Client: This site sets a chemical problem: a binder has to cover nonpolar and aromatic side chains while accommodating the lysines and arginines nearby. The target is a bacterial HRDC domain-containing protein, and the binder is a 75-residue minibinder.

Target sequence: MLSGTGSSGHAPKASSRASAPEAVLDAAALALFERLRAHRMQVASREGVPPYVVASDRSLRDLALLRPRNRDQLLLAHGIGPAKADKYGAGLLEVIAAAG

Starting binder: DKWKKFFKKMKEYVDEIEAILGLSPEGIKILKKIYRDLFKEFLPEYIDEDFEEELEKASDAEFKNFLESVKKKAQ

Predicted complex (target, then binder):
Amino acid sequence: MLSGTGSSGHAPKASSRASAPEAVLDAAALALFERLRAHRMQVASREGVPPYVVASDRSLRDLALLRPRNRDQLLLAHGIGPAKADKYGAGLLEVIAAAG
Amino acid sequence: DKWKKFFKKMKEYVDEIEAILGLSPEGIKILKKIYRDLFKEFLPEYIDEDFEEELEKASDAEFKNFLESVKKKAQ
Repeated sequence: MLSGTGSSGHAPKASSRASAPEAVLDAAALALFERLRAHRMQVASREGVPPYVVASDRSLRDLALLRPRNRDQLLLAHGIGPAKADKYGAGLLEVIAAAG
Repeated sequence: DKWKKFFKKMKEYVDEIEAILGLSPEGIKILKKIYRDLFKEFLPEYIDEDFEEELEKASDAEFKNFLESVKKKAQ
């Protein structure tokens, strides 16, 4: 006599990727994100603009995960268009390179 | 250039609204709207989809600090 319930499980498997805008960064990515935020604050203060004009938190989280090495890779990050890449990109890439 | 024109225009509006309303909550709401419109006019290539949300959630104190920076940059 089998006591198993069979294969009738219909619980939906929710994809978590679409519903986790504040996904937990690992320790290295979190450290890089914090360094990027500090850099953004310095640039924003110098330029006289709010921090999100330099790059939003969403953009910086993408950069901490993507870790672009050049301008073309930088453009893959959320909210980083050609204008931001040209004006702010060198500083962002320098922070990323220094983090290893 | 576009940044210089933006800061010059923005400072003109900041000075005007401060003279009329001060930096009251009503003055700040008007200046946020002006800031958004001027940014879209002069610097649209720097706007991403987070811009409106971030501007709306900025506290009055944060926005006032930005306005002081505008005055300095427009010199």

Consultant: Every structure and outcome here is computed, with no experiment behind it. Edits are always to the binder, and each variant is built on and compared with the current lead, initially the starting design.

Client: How would binding shift with lysine in place of Phe7 and arginine in place of Leu55?

Consultant: It would likely weaken. Phe7, in the first helix, rests against the target's Gly48, while Leu55, in the third, grazes the target's Tyr52. The variant has no reliable pose. Both edits put charge where a nonpolar side chain meets the target, which may be the cost.

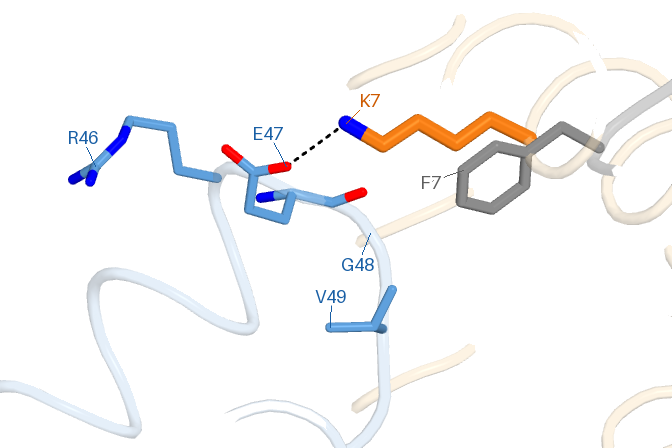
Lysine in place of Phe7 near the target's Gly48 and Val49, with the old side chain gray, the new one orange and target residues blue. Each close-up shows one of several predicted models, with close polar atoms joined by dashes; the description keeps to bonds found in a majority of the models.

Client: Rank histidine in place of Glu54 and tyrosine in place of Lys73 against the current lead.

Consultant: The lead is predicted to bind far more strongly. Its Glu54 lies against the target's Tyr52, and Lys73, in the fourth helix, against the target's Glu47. The variant cannot be placed confidently. Rings may fit poorly where these flexible, charged chains sit.

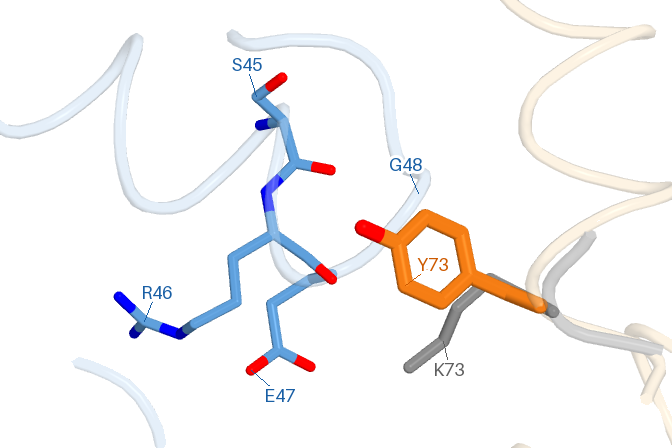
Tyrosine in place of Lys73, overlaid on the earlier pose by the target's Arg46, Glu47 and Gly48.

Client: Your verdict on tryptophan in place of Tyr46 and tyrosine in place of Glu54?

Consultant: Much looser, by prediction. Tyr46 reaches from a binder loop to the target's Ala83, Lys84, Lys87 and Tyr88. Lysine's long hydrocarbon stem makes a good partner for a ring, but tryptophan may not match this space. With no trustworthy pose, and Glu54 also changed, that remains a guess.

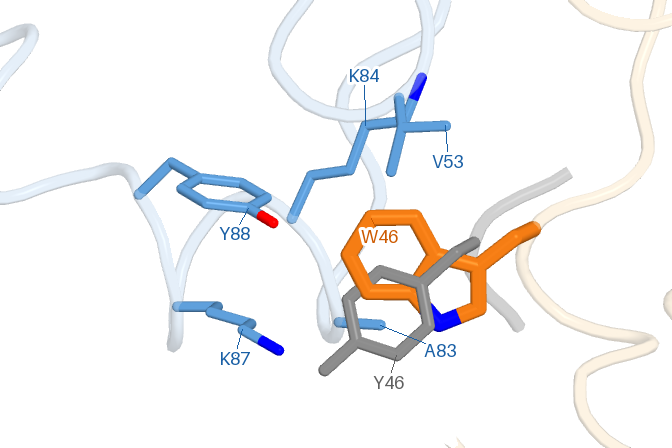
Tryptophan in place of Tyr46 among the target's Ala83, Lys84, Lys87 and Tyr88.

Client: What happens with lysine in place of Phe51 and leucine in place of Glu54?

Consultant: Binding would probably weaken sharply. Both original side chains extend from the third helix onto the target's Tyr52, and no convincing arrangement emerges without them. Trading an aromatic neighbor for a charge could be costly, and leucine does not appear to compensate.

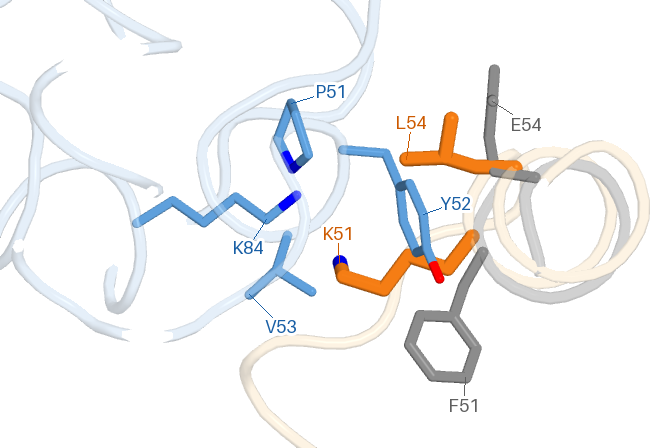
Lysine in place of Phe51 and leucine in place of Glu54, overlaid on the earlier pose near the target's Tyr52 and Val53.

Client: How do histidine in place of Asp50 and threonine in place of Leu55 compare with the lead?

Consultant: The lead appears much stronger. Its Asp50 hydrogen-bonds to the target's Ser56 and His78 and forms a salt bridge with Arg58. Histidine lacks that negative charge, and threonine offers the target's Tyr52 less nonpolar surface. Either could matter, as the variant's position is uncertain.

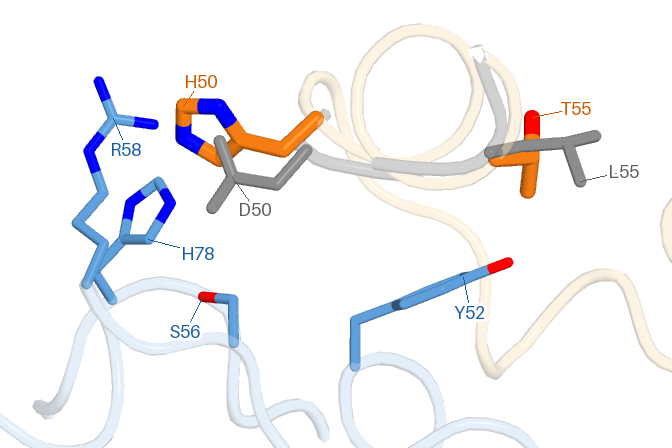
Histidine in place of Asp50 and threonine in place of Leu55, overlaid on the earlier pose by the target's Tyr52, Ser56, Arg58 and His78.

Client: Tighter or looser with alanine in place of Tyr46 and phenylalanine in place of Ser69?

Consultant: Far looser in the model, which finds no dependable pose. Alanine is too short to replace the ring beside the target's Lys84 and Lys87. Ser69, in the fourth helix, sits against the target's Gly48, where phenylalanine might crowd the backbone.

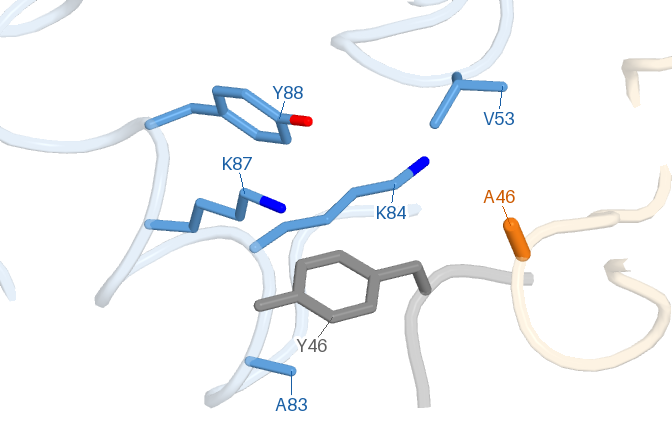
Alanine in place of Tyr46 facing the target's Ala83, Lys84, Lys87 and Tyr88.

Client: How would aspartate in place of Glu45 and leucine in place of Phe51 affect binding?

Consultant: It would likely weaken, and the docking becomes uncertain. Aspartate shortens a loop side chain that touches the target's Ala83, while leucine removes a flat ring from beside its Tyr52. Keeping charge and nonpolar character seems insufficient, so reach or shape may matter.

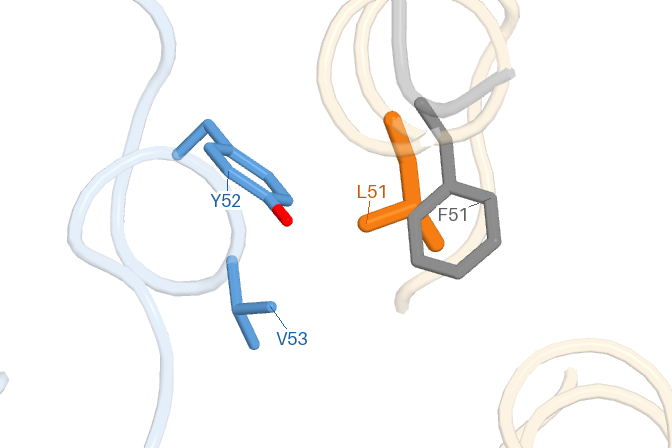
Leucine in place of Phe51 beside the target's Tyr52 and Val53.

Client: Rank alanine in place of Phe39 and arginine in place of Tyr46.

Consultant: The lead is expected to be far stronger. Phe39, in the second helix, covers the target's Val53, which alanine would struggle to reach. Arginine would bring positive charge toward the target's Lys84 and Lys87. Both are plausible penalties, though the variant yields no firm pose.

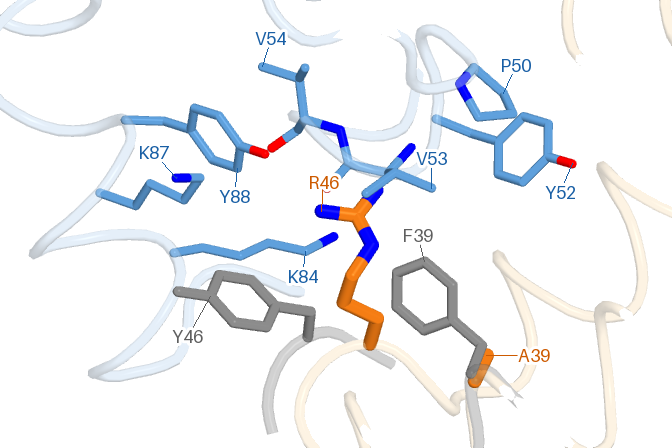
Alanine in place of Phe39 and arginine in place of Tyr46, overlaid on the earlier pose near the target's Val53, Lys84 and Lys87.

Client: And the verdict on phenylalanine in place of Leu55 and tyrosine in place of Phe66?

Consultant: Much tighter, as predicted, so this becomes the current lead. Phe55 packs against the target's Tyr52, which leucine only grazed. In the fourth helix, Tyr66 keeps contact with the target's Pro50, gives up Val49, and both touches and hydrogen-bonds to Tyr52. The binder's Phe51 also gains the target's Val53. Enclosing Tyr52 more fully probably helps, but the two edits share the credit.

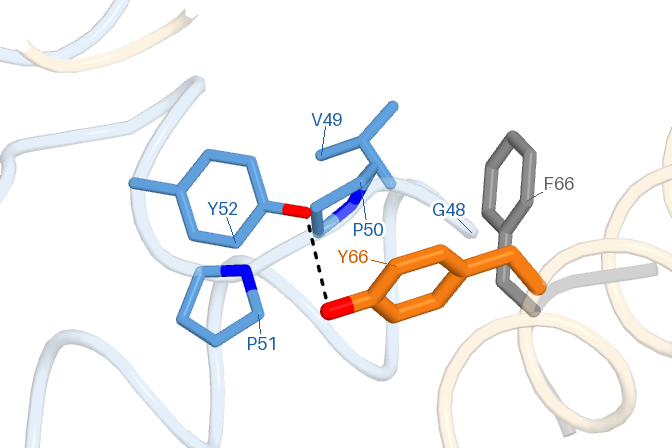
Tyrosine in place of Phe66 beside the target's Val49, Pro50 and Tyr52.

Client: From there, how would binding shift with glutamine in place of Asp50 and phenylalanine in place of Tyr66?

Consultant: It would probably fall steeply. Gln50 keeps a hydrogen bond to the target's Ser56 but loses His78 and Arg58. Phe66 returns to the target's Val49 and Pro50, with no hydroxyl to bond to Tyr52. Two separate polar attachments suffer together.

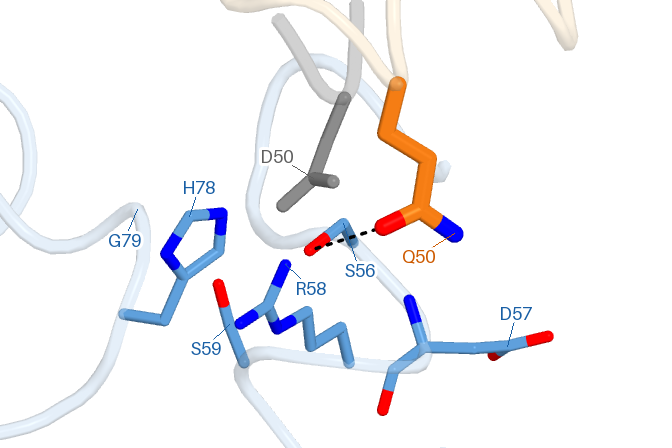
Glutamine in place of Asp50 near the target's Ser56, Arg58 and His78.

Client: Which is stronger, the lead or glutamate in place of Asp48 with phenylalanine in place of Ala58?

Consultant: The lead, by a wide predicted margin. Both positions are in binder loops: Asp48 forms a salt bridge with the target's Lys84, and Ala58 just brushes its Tyr52. The variant has no credible placement. A longer acid might misalign the bridge, or the added ring might lack room.

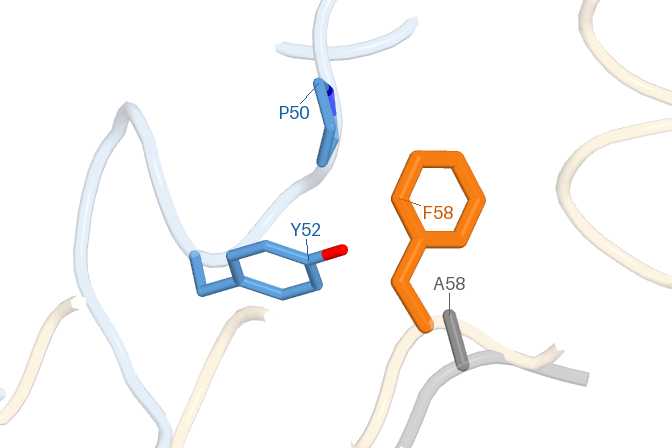
Phenylalanine in place of Ala58, overlaid on the earlier pose by the target's Pro50 and Tyr52.

Client: Your call on serine in place of Glu49 and threonine in place of Asp50?

Consultant: Much looser, computationally. Ser49 hydrogen-bonds to the target's His78, where glutamate simply rested. But Thr50 only skims the target's Ser56 and His78, losing both hydrogen bonds and the Arg58 contact, and the binder's Phe51 slips off Val53. The new bond apparently cannot offset those losses.

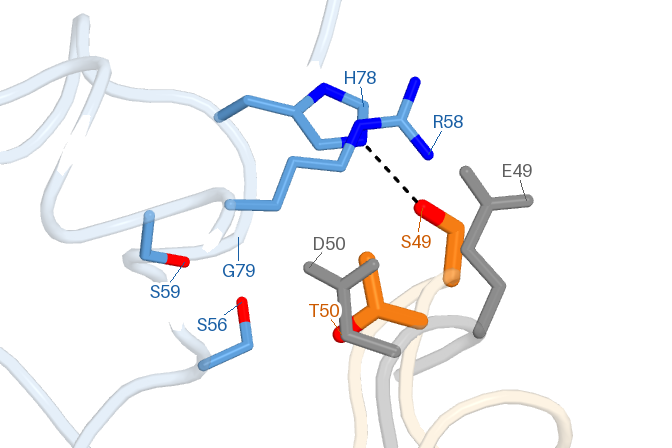
Serine in place of Glu49 and threonine in place of Asp50 near the target's Ser56, Arg58 and His78.

Client: What would glutamate in place of Lys9 and isoleucine in place of Val14 do?

Consultant: Binding would probably strengthen, and this variant becomes the lead. Neither first-helix position holds a steady target contact before or after, so contacts do not explain the gain. Altered overall charge or packing within the binder is a possibility.

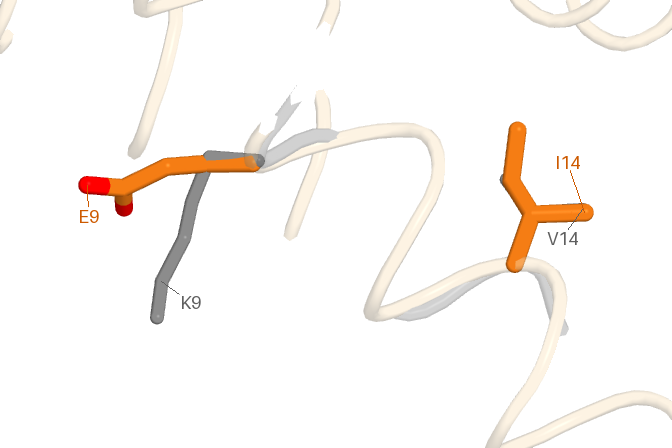
Glutamate in place of Lys9 and isoleucine in place of Val14, with no target residue near enough to draw.

Client: Rank serine in place of Tyr46 and valine in place of Tyr66.

Consultant: The lead looks far stronger in the prediction, and the variant's pose is unresolved. One ring is removed from the target's Lys84 and Lys87, the other from its Pro50 and Tyr52. These short replacements presumably cannot cover either surface, and valine has no hydroxyl for Tyr52.

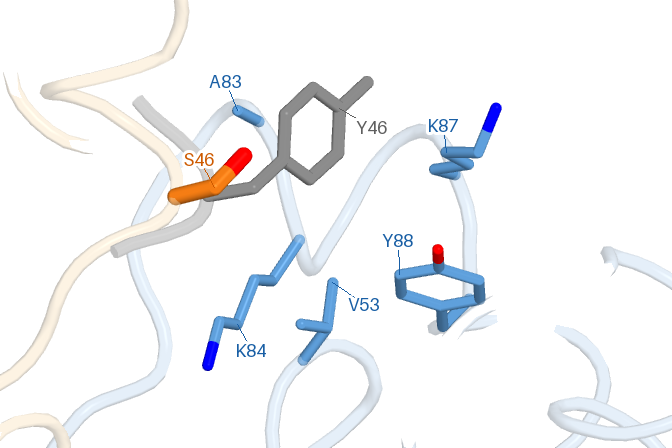
Serine in place of Tyr46 facing the target's Ala83, Lys84, Lys87 and Tyr88.

Client: Tighter or looser with leucine in place of Phe51 and glutamate in place of Tyr66?

Consultant: The prediction is much looser, without a well-defined complex. Phe51 covers the target's Tyr52 and Val53, and Tyr66 its Pro50 and Tyr52. Glutamate can accept a hydrogen bond, but burying its charge beside proline is likely costly, especially with another ring gone.

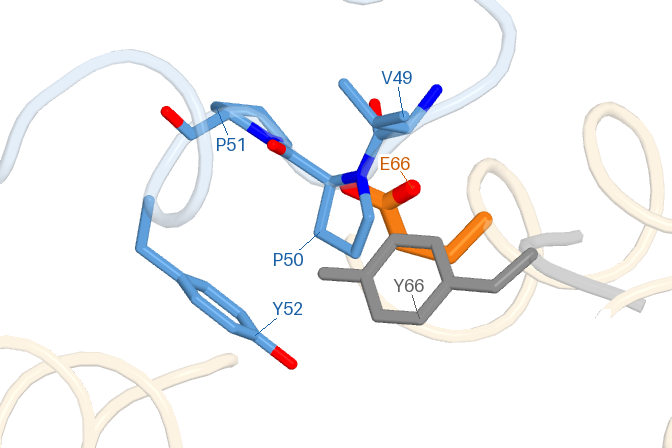
Glutamate in place of Tyr66 beside the target's Pro50 and Tyr52.

Client: How would binding respond to lysine in place of Tyr46 and tyrosine in place of Glu54?

Consultant: It would likely weaken greatly. Lysine could be repelled by the target's Lys84 and Lys87, and tyrosine replaces an acid lying against Tyr52. No secure pose results. Since large, small and basic replacements for Tyr46 all accompany losses, its particular fit may matter more than charge alone.

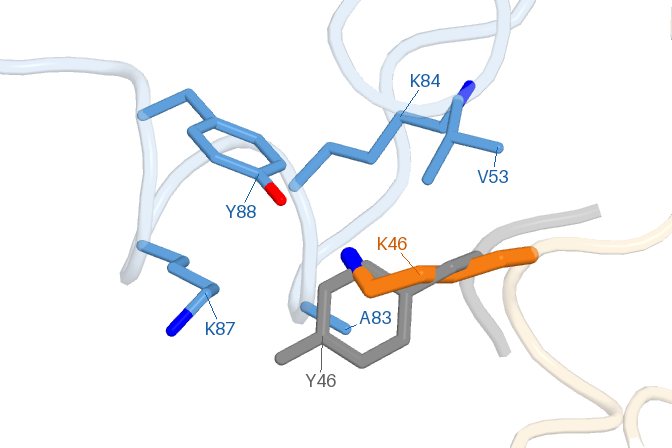
Lysine in place of Tyr46, overlaid on the earlier pose among the target's Lys84, Lys87 and Tyr88.

Client: Compare leucine in place of Phe51 and arginine in place of Phe55 with the lead.

Consultant: The lead is modelled as much stronger. Leu51 still touches the target's Tyr52 and Val53, Arg55 still touches Tyr52, and the binder's Asp50 gains contact with the target's Arg58. Yet the binder's Tyr66 loses its hydrogen bond to Tyr52. The two phenylalanines may help position the partners for that bond.

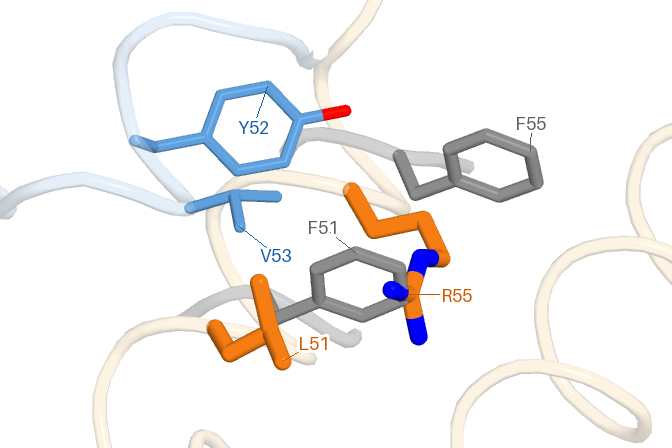
Leucine in place of Phe51 and arginine in place of Phe55 beside the target's Tyr52 and Val53.

Client: A verdict on leucine in place of Asp50 and arginine in place of Lys73?

Consultant: Far looser, the model suggests. Arg73 gains a hydrogen bond to the backbone of the target's Glu47 but leaves Gly48. Leu50 cannot keep aspartate's bonds to the target's Ser56 and His78 and makes no lasting contact. The binder's Asp48 also loses its salt bridge, and Tyr66 its hydrogen bond, despite now touching the target's Val49. The disturbance seems to spread across the interface.

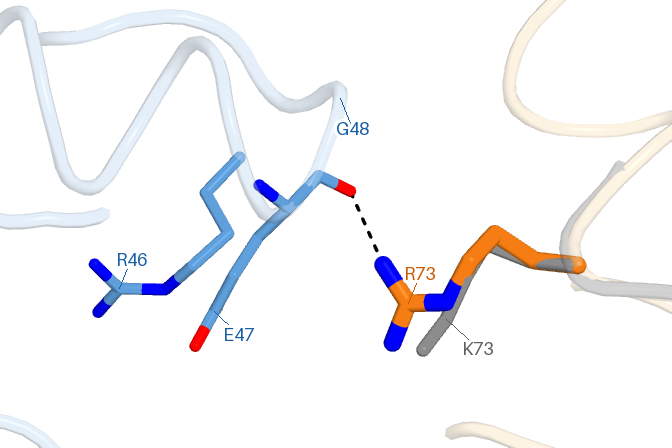
Arginine in place of Lys73 near the target's Arg46, Glu47 and Gly48, with the old binder overlaid on the new pose.

Client: How would binding shift with proline in place of Lys2 and phenylalanine in place of Trp3?

Consultant: It would probably strengthen, so both edits are kept. At the start of the first helix, position 2 stays clear of the target, and Phe3 meets the target's Val49 and Lys87 as tryptophan does. The binder's Tyr46 gains the target's Val53, and Lys73 hydrogen-bonds to the backbone of its Arg46. The smaller ring or the stiffer helix start may let the binder settle closer.

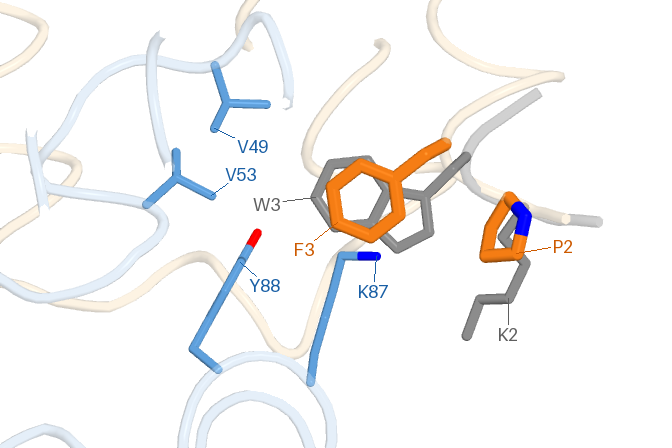
Proline in place of Lys2 and phenylalanine in place of Trp3, shown with the target's Val49, Val53, Lys87 and Tyr88.

Client: Which design comes out best overall?

Consultant: That last variant, carrying Pro2, Phe3, Glu9, Ile14, Phe55 and Tyr66. It has a confidently modelled interface and is predicted to bind far better than the start.

Final binder: DPFKKFFKEMKEYIDEIEAILGLSPEGIKILKKIYRDLFKEFLPEYIDEDFEEEFEKASDAEFKNYLESVKKKAQ

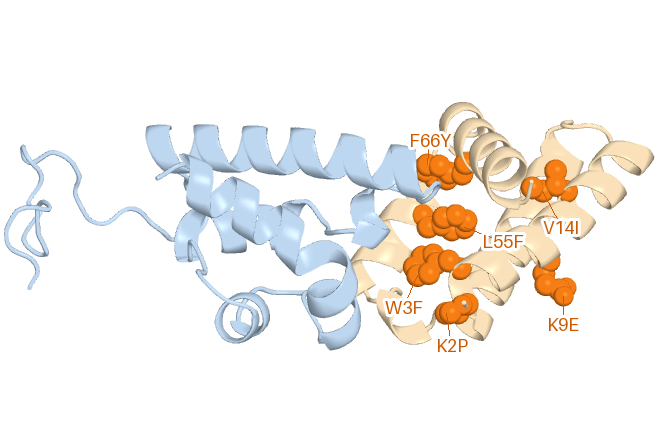
The final complex, with the target pale blue, the binder pale orange and side chains that differ from the start as orange spheres.

Client: So what does this target want from a binder?

Consultant: The predictions favor aromatic cover for the target's stretch from Gly48 to Val53. The binder supplies Phe3 at Val49, Phe7 at Gly48, Phe39 and Phe51 at Val53, and Tyr66 at Pro50, with its hydroxyl bonding to Tyr52. Phe51 and Glu54 also flank that target tyrosine. Phe55 arrives with the large gain, although it is not among the final design's steady contacts.

They also favor the binder's Tyr46 against the target's Ala83, Lys84, Lys87 and Tyr88, and a short acid, Asp50, for the target's Ser56, Arg58 and His78. At the edge, the binder's small Ser69 and flexible Lys73 meet the target's loop entrance from Arg46 to Gly48.

They disfavor shrinking or charging the rings at binder positions 46, 51 and 66, neutralizing Asp50, and putting rings or leucine at position 54. Because every variant pairs two edits, these preferences are inferred from patterns, with no single edit isolated.